# Side-chain replacements in a nanobody designed against a Paraclostridium DUF5643 protein

Target, a DUF5643 domain-containing protein from an unclassified Paraclostridium (possibly a single domain of it): MNGEWVFEFKTDRKDLELDTKSLKLNQSFELGKDETITLKEYRTNALGPNIIYDRNIHNKDLVSYDIKLLGKDNLGNDVEFYLINANENKGKLTLSNLEENLDKNATELKLVPYAAKQPNTSGKMSDDFKKIGDAFTINLNELK

Starting nanobody: EVQLVESGGGLVQAGGSLRLSCVASGIPSGLNLMAWYRQPPGNERDWVATIVRAELLYADSVKGRFTVSRDNAKNTLYLQMNSLEPEDTATYYCWDIRASIWGQGTLVTVSS

In silico complex, binder last:
Amino acid sequence: MNGEWVFEFKTDRKDLELDTKSLKLNQSFELGKDETITLKEYRTNALGPNIIYDRNIHNKDLVSYDIKLLGKDNLGNDVEFYLINANENKGKLTLSNLEENLDKNATELKLVPYAAKQPNTSGKMSDDFKKIGDAFTINLNELK
Amino acid sequence: EVQLVESGGGLVQAGGSLRLSCVASGIPSGLNLMAWYRQPPGNERDWVATIVRAELLYADSVKGRFTVSRDNAKNTLYLQMNSLEPEDTATYYCWDIRASIWGQGTLVTVSS
Repeated sequence: MNGEWVFEFKTDRKDLELDTKSLKLNQSFELGKDETITLKEYRTNALGPNIIYDRNIHNKDLVSYDIKLLGKDNLGNDVEFYLINANENKGKLTLSNLEENLDKNATELKLVPYAAKQPNTSGKMSDDFKKIGDAFTINLNELK
Repeated sequence: EVQLVESGGGLVQAGGSLRLSCVASGIPSGLNLMAWYRQPPGNERDWVATIVRAELLYADSVKGRFTVSRDNAKNTLYLQMNSLEPEDTATYYCWDIRASIWGQGTLVTVSS
């Protein structure tokens, strides 16, 4: 290990936070009768965009969901956001393509929300993602 | 087909340590987008840690006590858990985020 690892860790986190651009979101989607999620923020930096959502849990019967936002940018490139963490209050989605950020010339994302219900008693996840809402648009020109 | 098998759980006294393993097979993208979750008795699954590329993310409740690592030659993701507390009692699951698959879990019980 060399000193670049320590420097990169300290500098990358601080620099990424200082260079973060964002825009507000307000789209809401129902996960059955169990939960409402509300997209609150699109945040981006050199490592790529994240979408933050709030959870409003109606049913405490231990029902968990996986979330995806699937669609395209205005240039025709596929754009997919996958859930990477969630707690009782919030969830965070990131791009599925870990090697590249969005096309820097993209100005608009058109996305459709999908969810799959997780099984209660086994580790096997449901592969049956279902559409949970209409397509919506994120206007990247609104990033500040 | 992707399969994940967690192991390494057990009964441990508070202050102790355990290392959990998640052996993966059929992973198209390797161990680059993986998470650990836990489900305390009677509660919803709760996020513990995520590996995204080379970045490691931890929940505040485990930061400094838990460490994620991987061995690509063995297709195994690890969760080293130190300074365990009774609140860490849960079934622990690994999750392949891209494939949307997780294993059957491994039970960790921390006694006071």

The site lay across a set of target strands bearing Asp66, Tyr82, Ile84 and Asn85, flanked by loops around Leu98 and Met125. In the starting design, the binder's CDR1 and CDR2 approached the Leu98 side, while CDR3 extended from Tyr82 toward Met125. Numbering is sequential along each chain and follows no antibody scheme.

Binding was never measured, and all structures and effects described here were computed. Each mutant was made from, and compared with, the best design at that point, termed the parent.

## The CDR3 face and the edge of CDR2

The first mutant combined Leu33 to Tyr, Ile97 to Val and Ser100 to Gly in the binder. Leu33 had packed on target Leu98, Ile97 had rested on target Tyr82 and Ile84, and Ser100 had hydrogen-bonded to target Asp66 beside Phe129. The combination was predicted to be highly unfavorable for binding, and the starting design was retained. No reliable complex emerged. Added bulk, reduced packing or a missing hydroxyl could each have contributed.

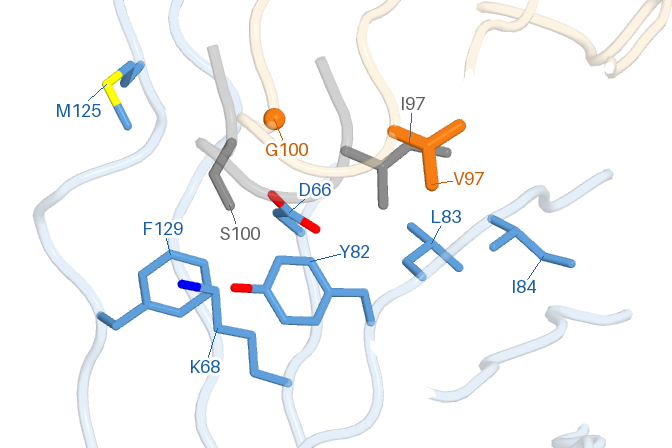
Binder Ser100 to Gly and Ile97 to Val near target Asp66, Tyr82, Ile84 and Phe129, with old side chains in gray, new ones in orange and target residues in blue. Only one of the repeated predictions is pictured each time, with dashes for its possible hydrogen bonds; the description keeps to bonds found in a majority of the models.

Binder Ile101, which only grazed target Met125, was changed to Phe. The computed verdict was beneficial, and this mutant became the parent. The ring lay against target Gly123 and Lys124, while binder Ser100 gained packing on target Met125 and Ser126 and binder Val52 on target Ile84. Binder Tyr37 lost its hydrogen bond to the target's Ala86 backbone. Glycine leaves the backbone exposed and lysine has a long aliphatic stem, so the pair plausibly offered a shelf for a hydrophobic side chain.

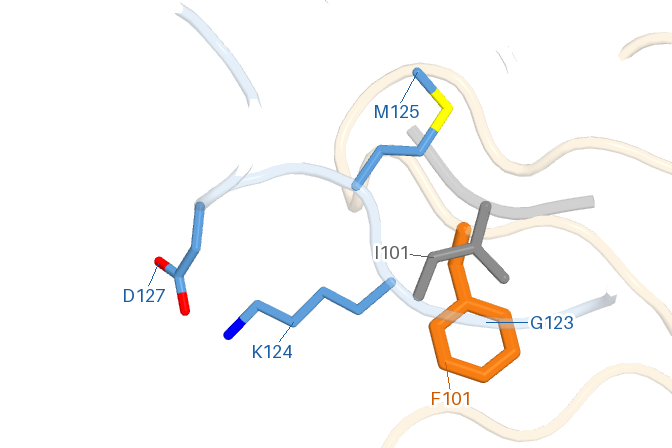
Binder Ile101 to Phe beside target Gly123, Lys124 and Met125.

Next came Leu57 to Thr, at a CDR2 position in marginal contact with target Ile84 and Asn85. Introducing it gave a decline in predicted binding, and the parent stood. Threonine kept only a faint contact with Asn85. Farther away, binder Ser100 lost a hydrogen bond to target Lys68, and binder Trp102 no longer packed on target Met125, suggesting that a peripheral change could alter how CDR3 was seated.

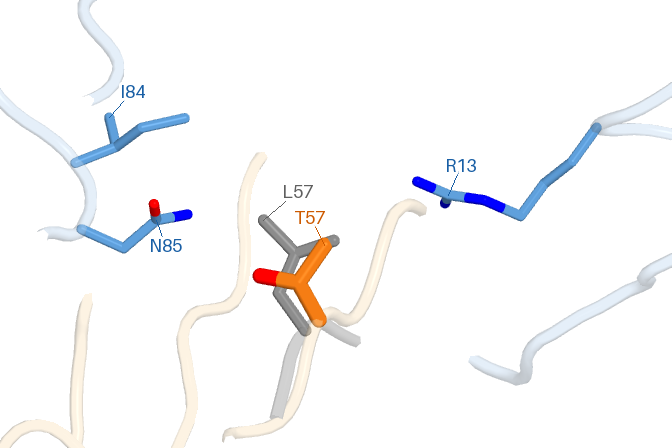
Binder Leu57 to Thr near target Ile84 and Asn85.

Binder Phe101, resting on target Gly123 and Lys124, was then changed to Arg. This was modelled as very unfavorable for binding and was not kept. The nanobody could not be placed with confidence. A positive charge next to Lys124, together with the loss of a nonpolar surface, was a likely cause.

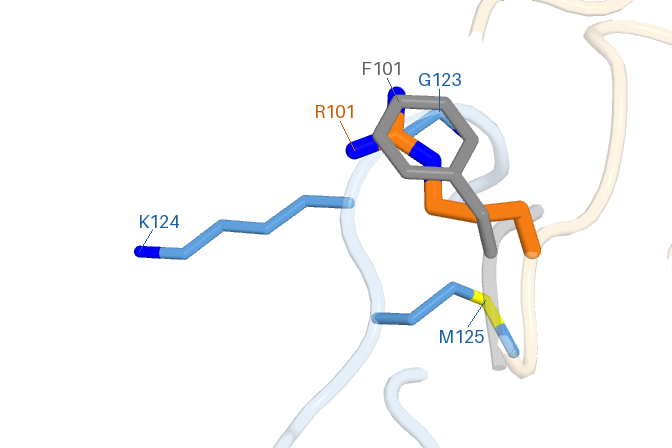
Binder Phe101 to Arg beside target Gly123, Lys124 and Met125.

In the following mutant, binder Leu57 to Asp again removed the leucine that skirted target Ile84 and Asn85. The prediction was detrimental, leaving the parent unchanged. Aspartate formed a salt bridge with target Lys92, but binder Arg45 lost a hydrogen bond to the target's Pro119 backbone, and binder Ser100 parted from target Lys68 and Ser126. An ion pair at the rim, where water competes for both charges, apparently could not repay those losses.

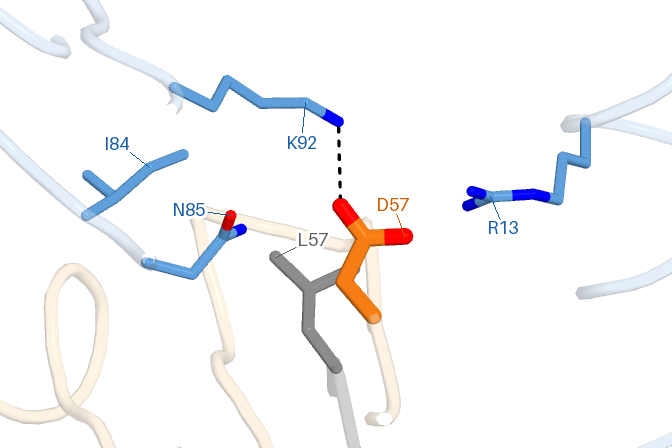
Binder Leu57 to Asp near target Ile84, Asn85 and Lys92.

## CDR1 and the flanking contacts

One mutant joined Asn32 to Asp, Leu33 to Met and Leu57 to Thr. Binder Asn32 had brushed target Leu98, Leu33 had packed on it, and Leu57 had lightly touched target Ile84 and Asn85. Together they brought an improvement in predicted binding, and all three entered the parent. Asp32 now packed on Leu98, the flexible Met33 reached target Ser96 as well as Leu98, and Thr57 barely met Asn85. Since Thr57 alone had fared worse, closer CDR1 packing was the likelier explanation, although neither CDR1 replacement was isolated.

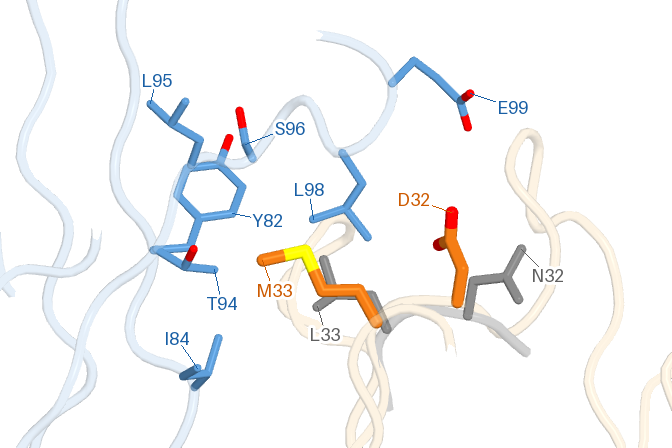
Binder Leu33 to Met and Asn32 to Asp near target Ser96, Leu98 and Glu99.

Binder Phe101, which in this parent lay against target Lys124, was changed to Leu. The replacement was predicted to be roughly neutral for binding, so Phe was retained. Leucine covered both Gly123 and Lys124 of the target, suggesting that a suitably shaped hydrophobic group could serve without being aromatic.

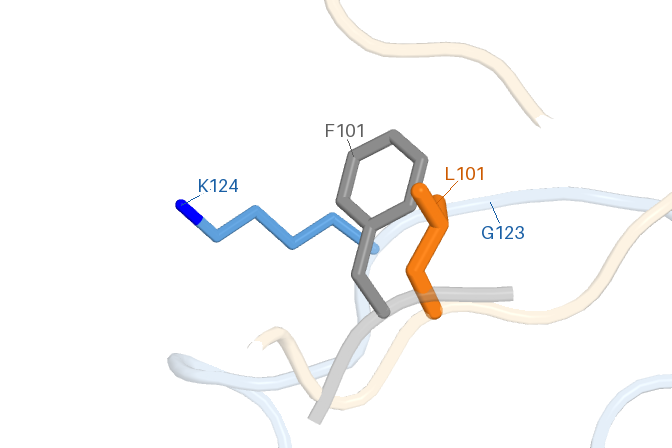
Binder Phe101 to Leu beside target Gly123 and Lys124.

Thr50 to Leu altered a CDR2 residue that both packed on target Ile84 and hydrogen-bonded to its backbone. The computed verdict was strongly detrimental, and the parent was kept. No dependable binding mode was found. Leucine is larger and lacks a hydroxyl, so it may have crowded the strand while leaving a backbone polar group without a partner.

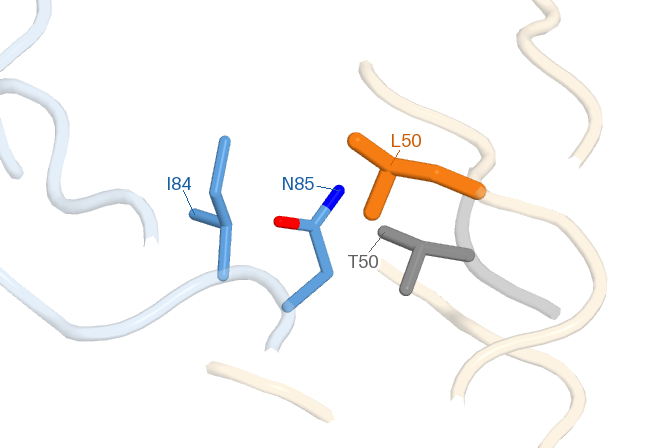
Binder Thr50 to Leu beside target Ile84 and Asn85.

Ser29 to Tyr concerned a CDR1 residue with no persistent target contact. Its introduction improved predicted binding, and the mutant became the parent. Tyrosine made no lasting contact either. Elsewhere, binder Arg98 gained a salt bridge with target Glu99 and binder Trp102 packed on target Ser122, while binder Trp95 left target Asp66. An indirect effect on loop shape was possible, but the local contacts did not explain the gain.

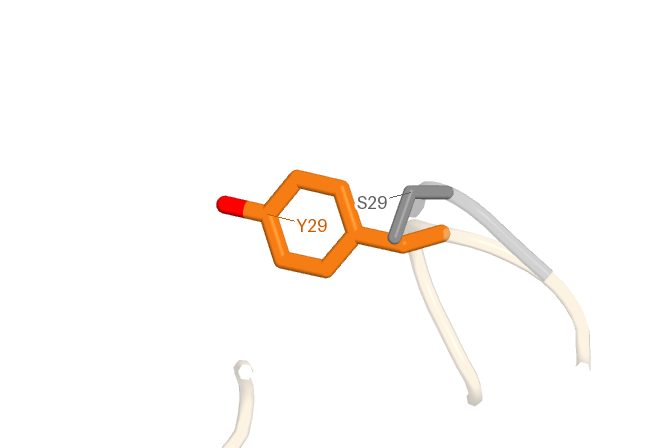
Binder Ser29 to Tyr, with no target residue near enough to be drawn.

## CDR3 and the periphery of CDR2

Binder Ser100 was changed to Asn. The serine had hydrogen-bonded to target Lys68, packed on target Met125 and Ser126, and shared a backbone hydrogen bond with Met125. The replacement was predicted to be markedly unfavorable for binding and was dropped. Asparagine preserved the Met125 interactions but not those with Lys68 or Ser126, and the salt bridge from binder Arg98 to target Glu99 disappeared. New backbone hydrogen bonds nearby did not compensate. The site probably suited a compact hydroxyl better than a longer amide.

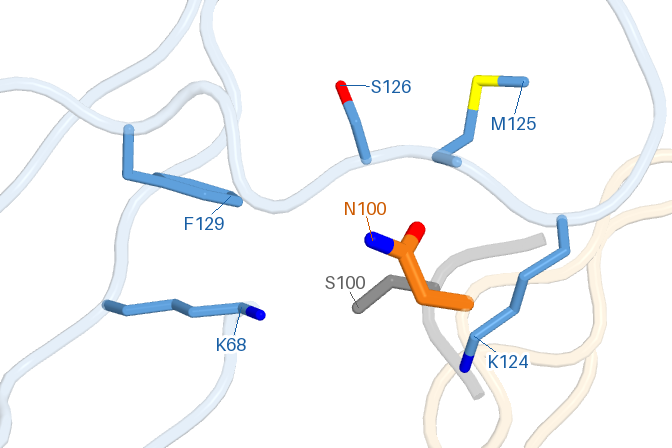
Binder Ser100 to Asn among target Lys68, Met125, Ser126 and Phe129.

Ala54 to Trp enlarged a CDR2 residue that had no regular contact with the target. The modelled effect was inconsequential, and the parent stood. Tryptophan likewise found no steady partner, and binder Asp32 ceased to pack on target Leu98. A large ring seemed to offer little where it had no surface to rest on.

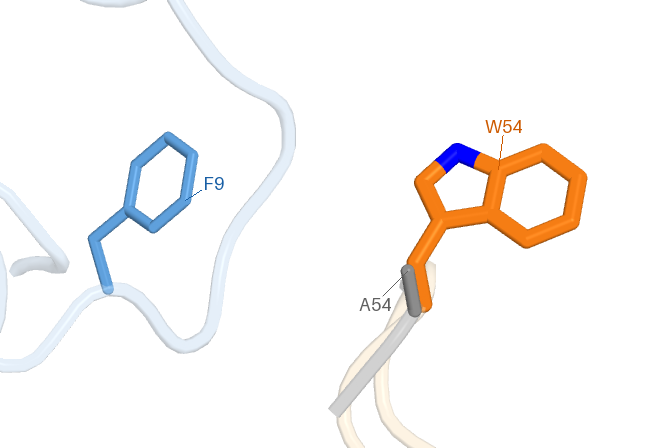
Binder Ala54 to Trp with target Phe9.

Binder Arg98 was next changed to Ala. The arginine had hydrogen-bonded to the target's Ser96 backbone, packed on target Leu98 and paired with target Glu99. The replacement produced a steep decline in predicted binding and was discarded. The model gave no trustworthy complex, presumably because a methyl group could supply neither the long packing stem nor the charged, hydrogen-bonding tip.

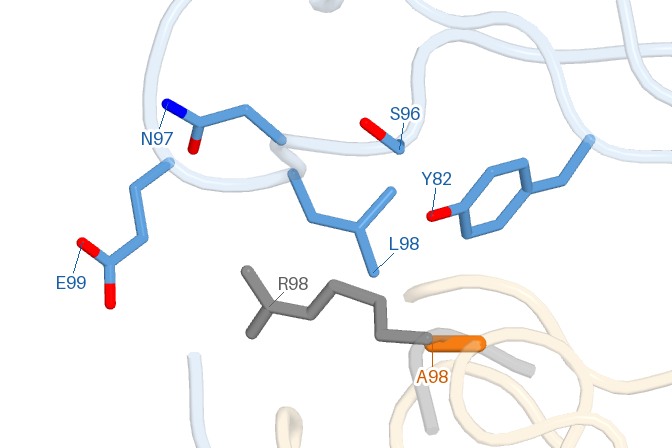
Binder Arg98 to Ala near target Ser96, Leu98 and Glu99.

Phe101 to Ile restored the starting residue where the binder's ring had covered target Gly123 and Lys124. The reversion was computed to be unfavorable for binding, so Phe remained. Isoleucine touched Lys124 alone, and binder Ser100 lost its packing on target Ser126, although binder Arg53 gained a hydrogen bond to the target's Leu47 backbone. Given that Leu had matched Phe, branching close to the backbone may have made isoleucine a poorer fit to this loop.

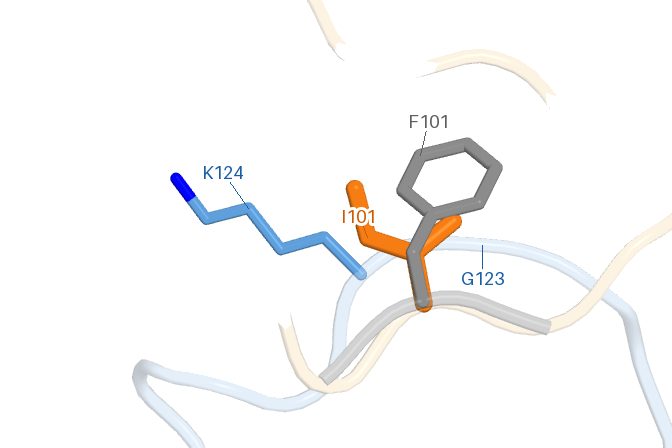
Binder Phe101 to Ile beside target Gly123 and Lys124.

## Around target Ile84 and Leu98

Val52 to Ala shortened a CDR2 side chain that had packed on both target Ile84 and Leu98. The predicted verdict was severely detrimental, and the parent was retained. Alanine scarcely reached Ile84, and the nanobody shifted on the target. Some contacts formed in the new position, but binder Arg98 lost target Glu99 and binder Trp102 lost target Ser122. Valine had probably steadied the whole interface by filling the space between the two hydrophobic residues.

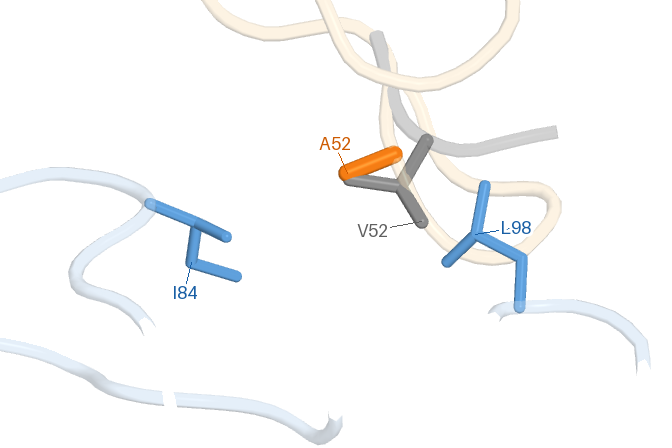
Binder Val52 to Ala near target Ile84 and Leu98.

Another mutant combined Asp32 to Tyr, Leu56 to Ile and Phe101 to Leu. Binder Asp32 had packed on target Leu98 close to the like-charged Glu99, Leu56 had no consistent contact, and Phe101 had lain on target Gly123 and Lys124. The set caused a large fall in predicted binding and was not adopted. Tyr32 hardly touched Leu98, Ile56 stayed out of contact, and Leu101 kept both partners. Losses included the salt bridge to target Glu99 and binder Trp95's packing on target Met125. Leu101 had been neutral in an earlier parent, which pointed toward the other replacements without singling out either.

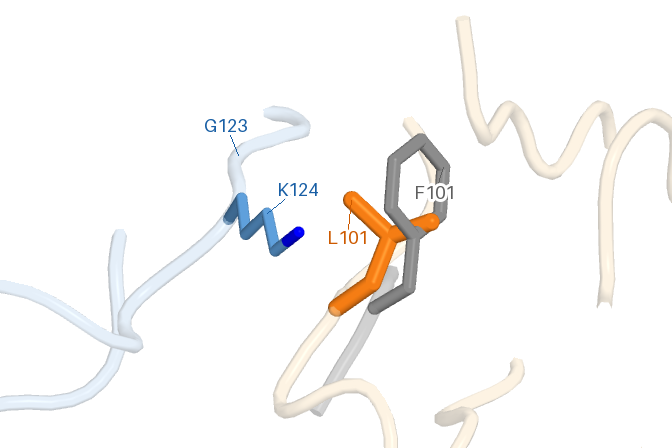
Binder Phe101 to Leu beside target Gly123 and Lys124.

Thr50 to Leu was repeated in the parent carrying Tyr29, where the binder's threonine still packed on target Ile84 and bonded to its backbone. It was again predicted to be highly unfavorable for binding, and Thr was kept. Once more no confident placement was obtained, consistent with a local need for a small polar side chain.

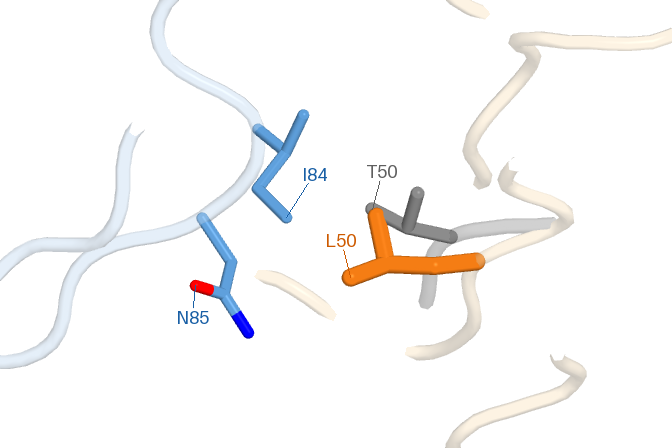
Binder Thr50 to Leu near target Ile84 and Asn85.

Binder Val52, in contact with target Ile84 and Leu98, was changed to Ile. The computed verdict was detrimental, and the parent stood. Isoleucine kept both contacts, and binder Arg53 gained a salt bridge with target Glu99. However, binder Asp32 no longer packed on Leu98, nor binder Thr50 on Ile84. The extra carbon probably pushed these neighbors off the surface, so the space appeared too small for Ile and too large for Ala.

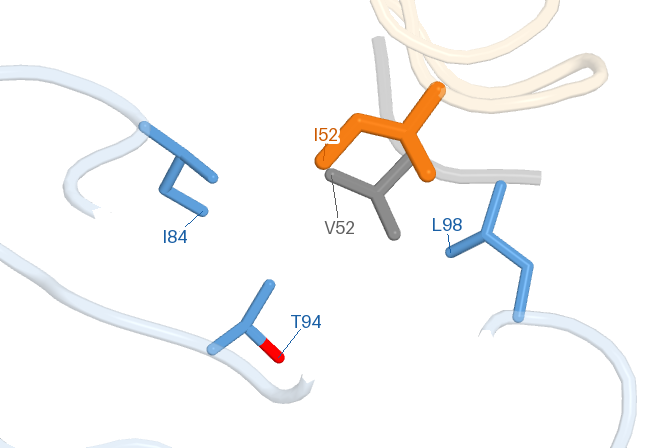
Binder Val52 to Ile near target Ile84, Thr94 and Leu98.

## The assembled interface

The best design overall carried Ser29 to Tyr, Asn32 to Asp, Leu33 to Met, Leu57 to Thr and Ile101 to Phe. It was predicted to bind far better than the starting nanobody, with a confidently modelled interface.

Final nanobody: EVQLVESGGGLVQAGGSLRLSCVASGIPYGLDMMAWYRQPPGNERDWVATIVRAELTYADSVKGRFTVSRDNAKNTLYLQMNSLEPEDTATYYCWDIRASFWGQGTLVTVSS

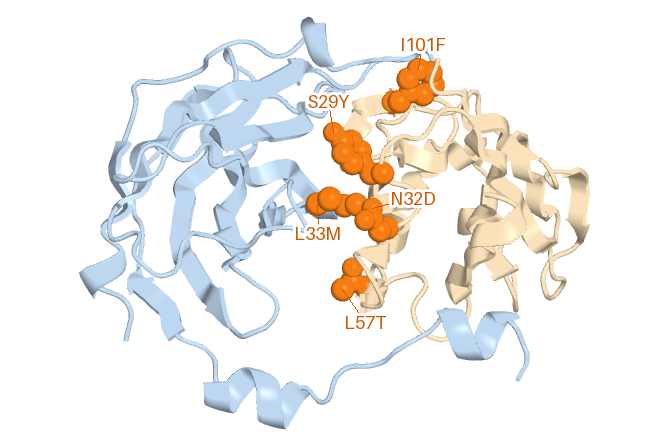
The whole final complex, with the target in pale blue, the binder in pale orange and side chains that differ from the start as orange spheres.

The predictions favored close, size-matched packing on target Tyr82, Ile84 and Leu98, supplied by binder Met33, Val52 and Ile97. Beside this patch they favored a small hydroxyl-bearing residue at binder position 50 for the target's Ile84 backbone, and an arginine at binder position 98 spanning target Ser96, Leu98 and Glu99.

On the other flank, they favored Ser at binder position 100 against target Lys68, Met125 and Ser126, and Phe or Leu at position 101 over target Gly123 and Lys124. Binder framework residues Glu44, Arg45, Trp47 and Trp102 also engaged the target but were never varied. Tyr29 in the binder was favored for reasons that remained unclear.

The predictions argued against Leu at binder position 50, either Ala or Ile at 52, Ala at 98, Asn at 100, and Arg or Ile at 101. They gave no reward for bulk at position 54, or for a new salt bridge that came at the expense of established contacts.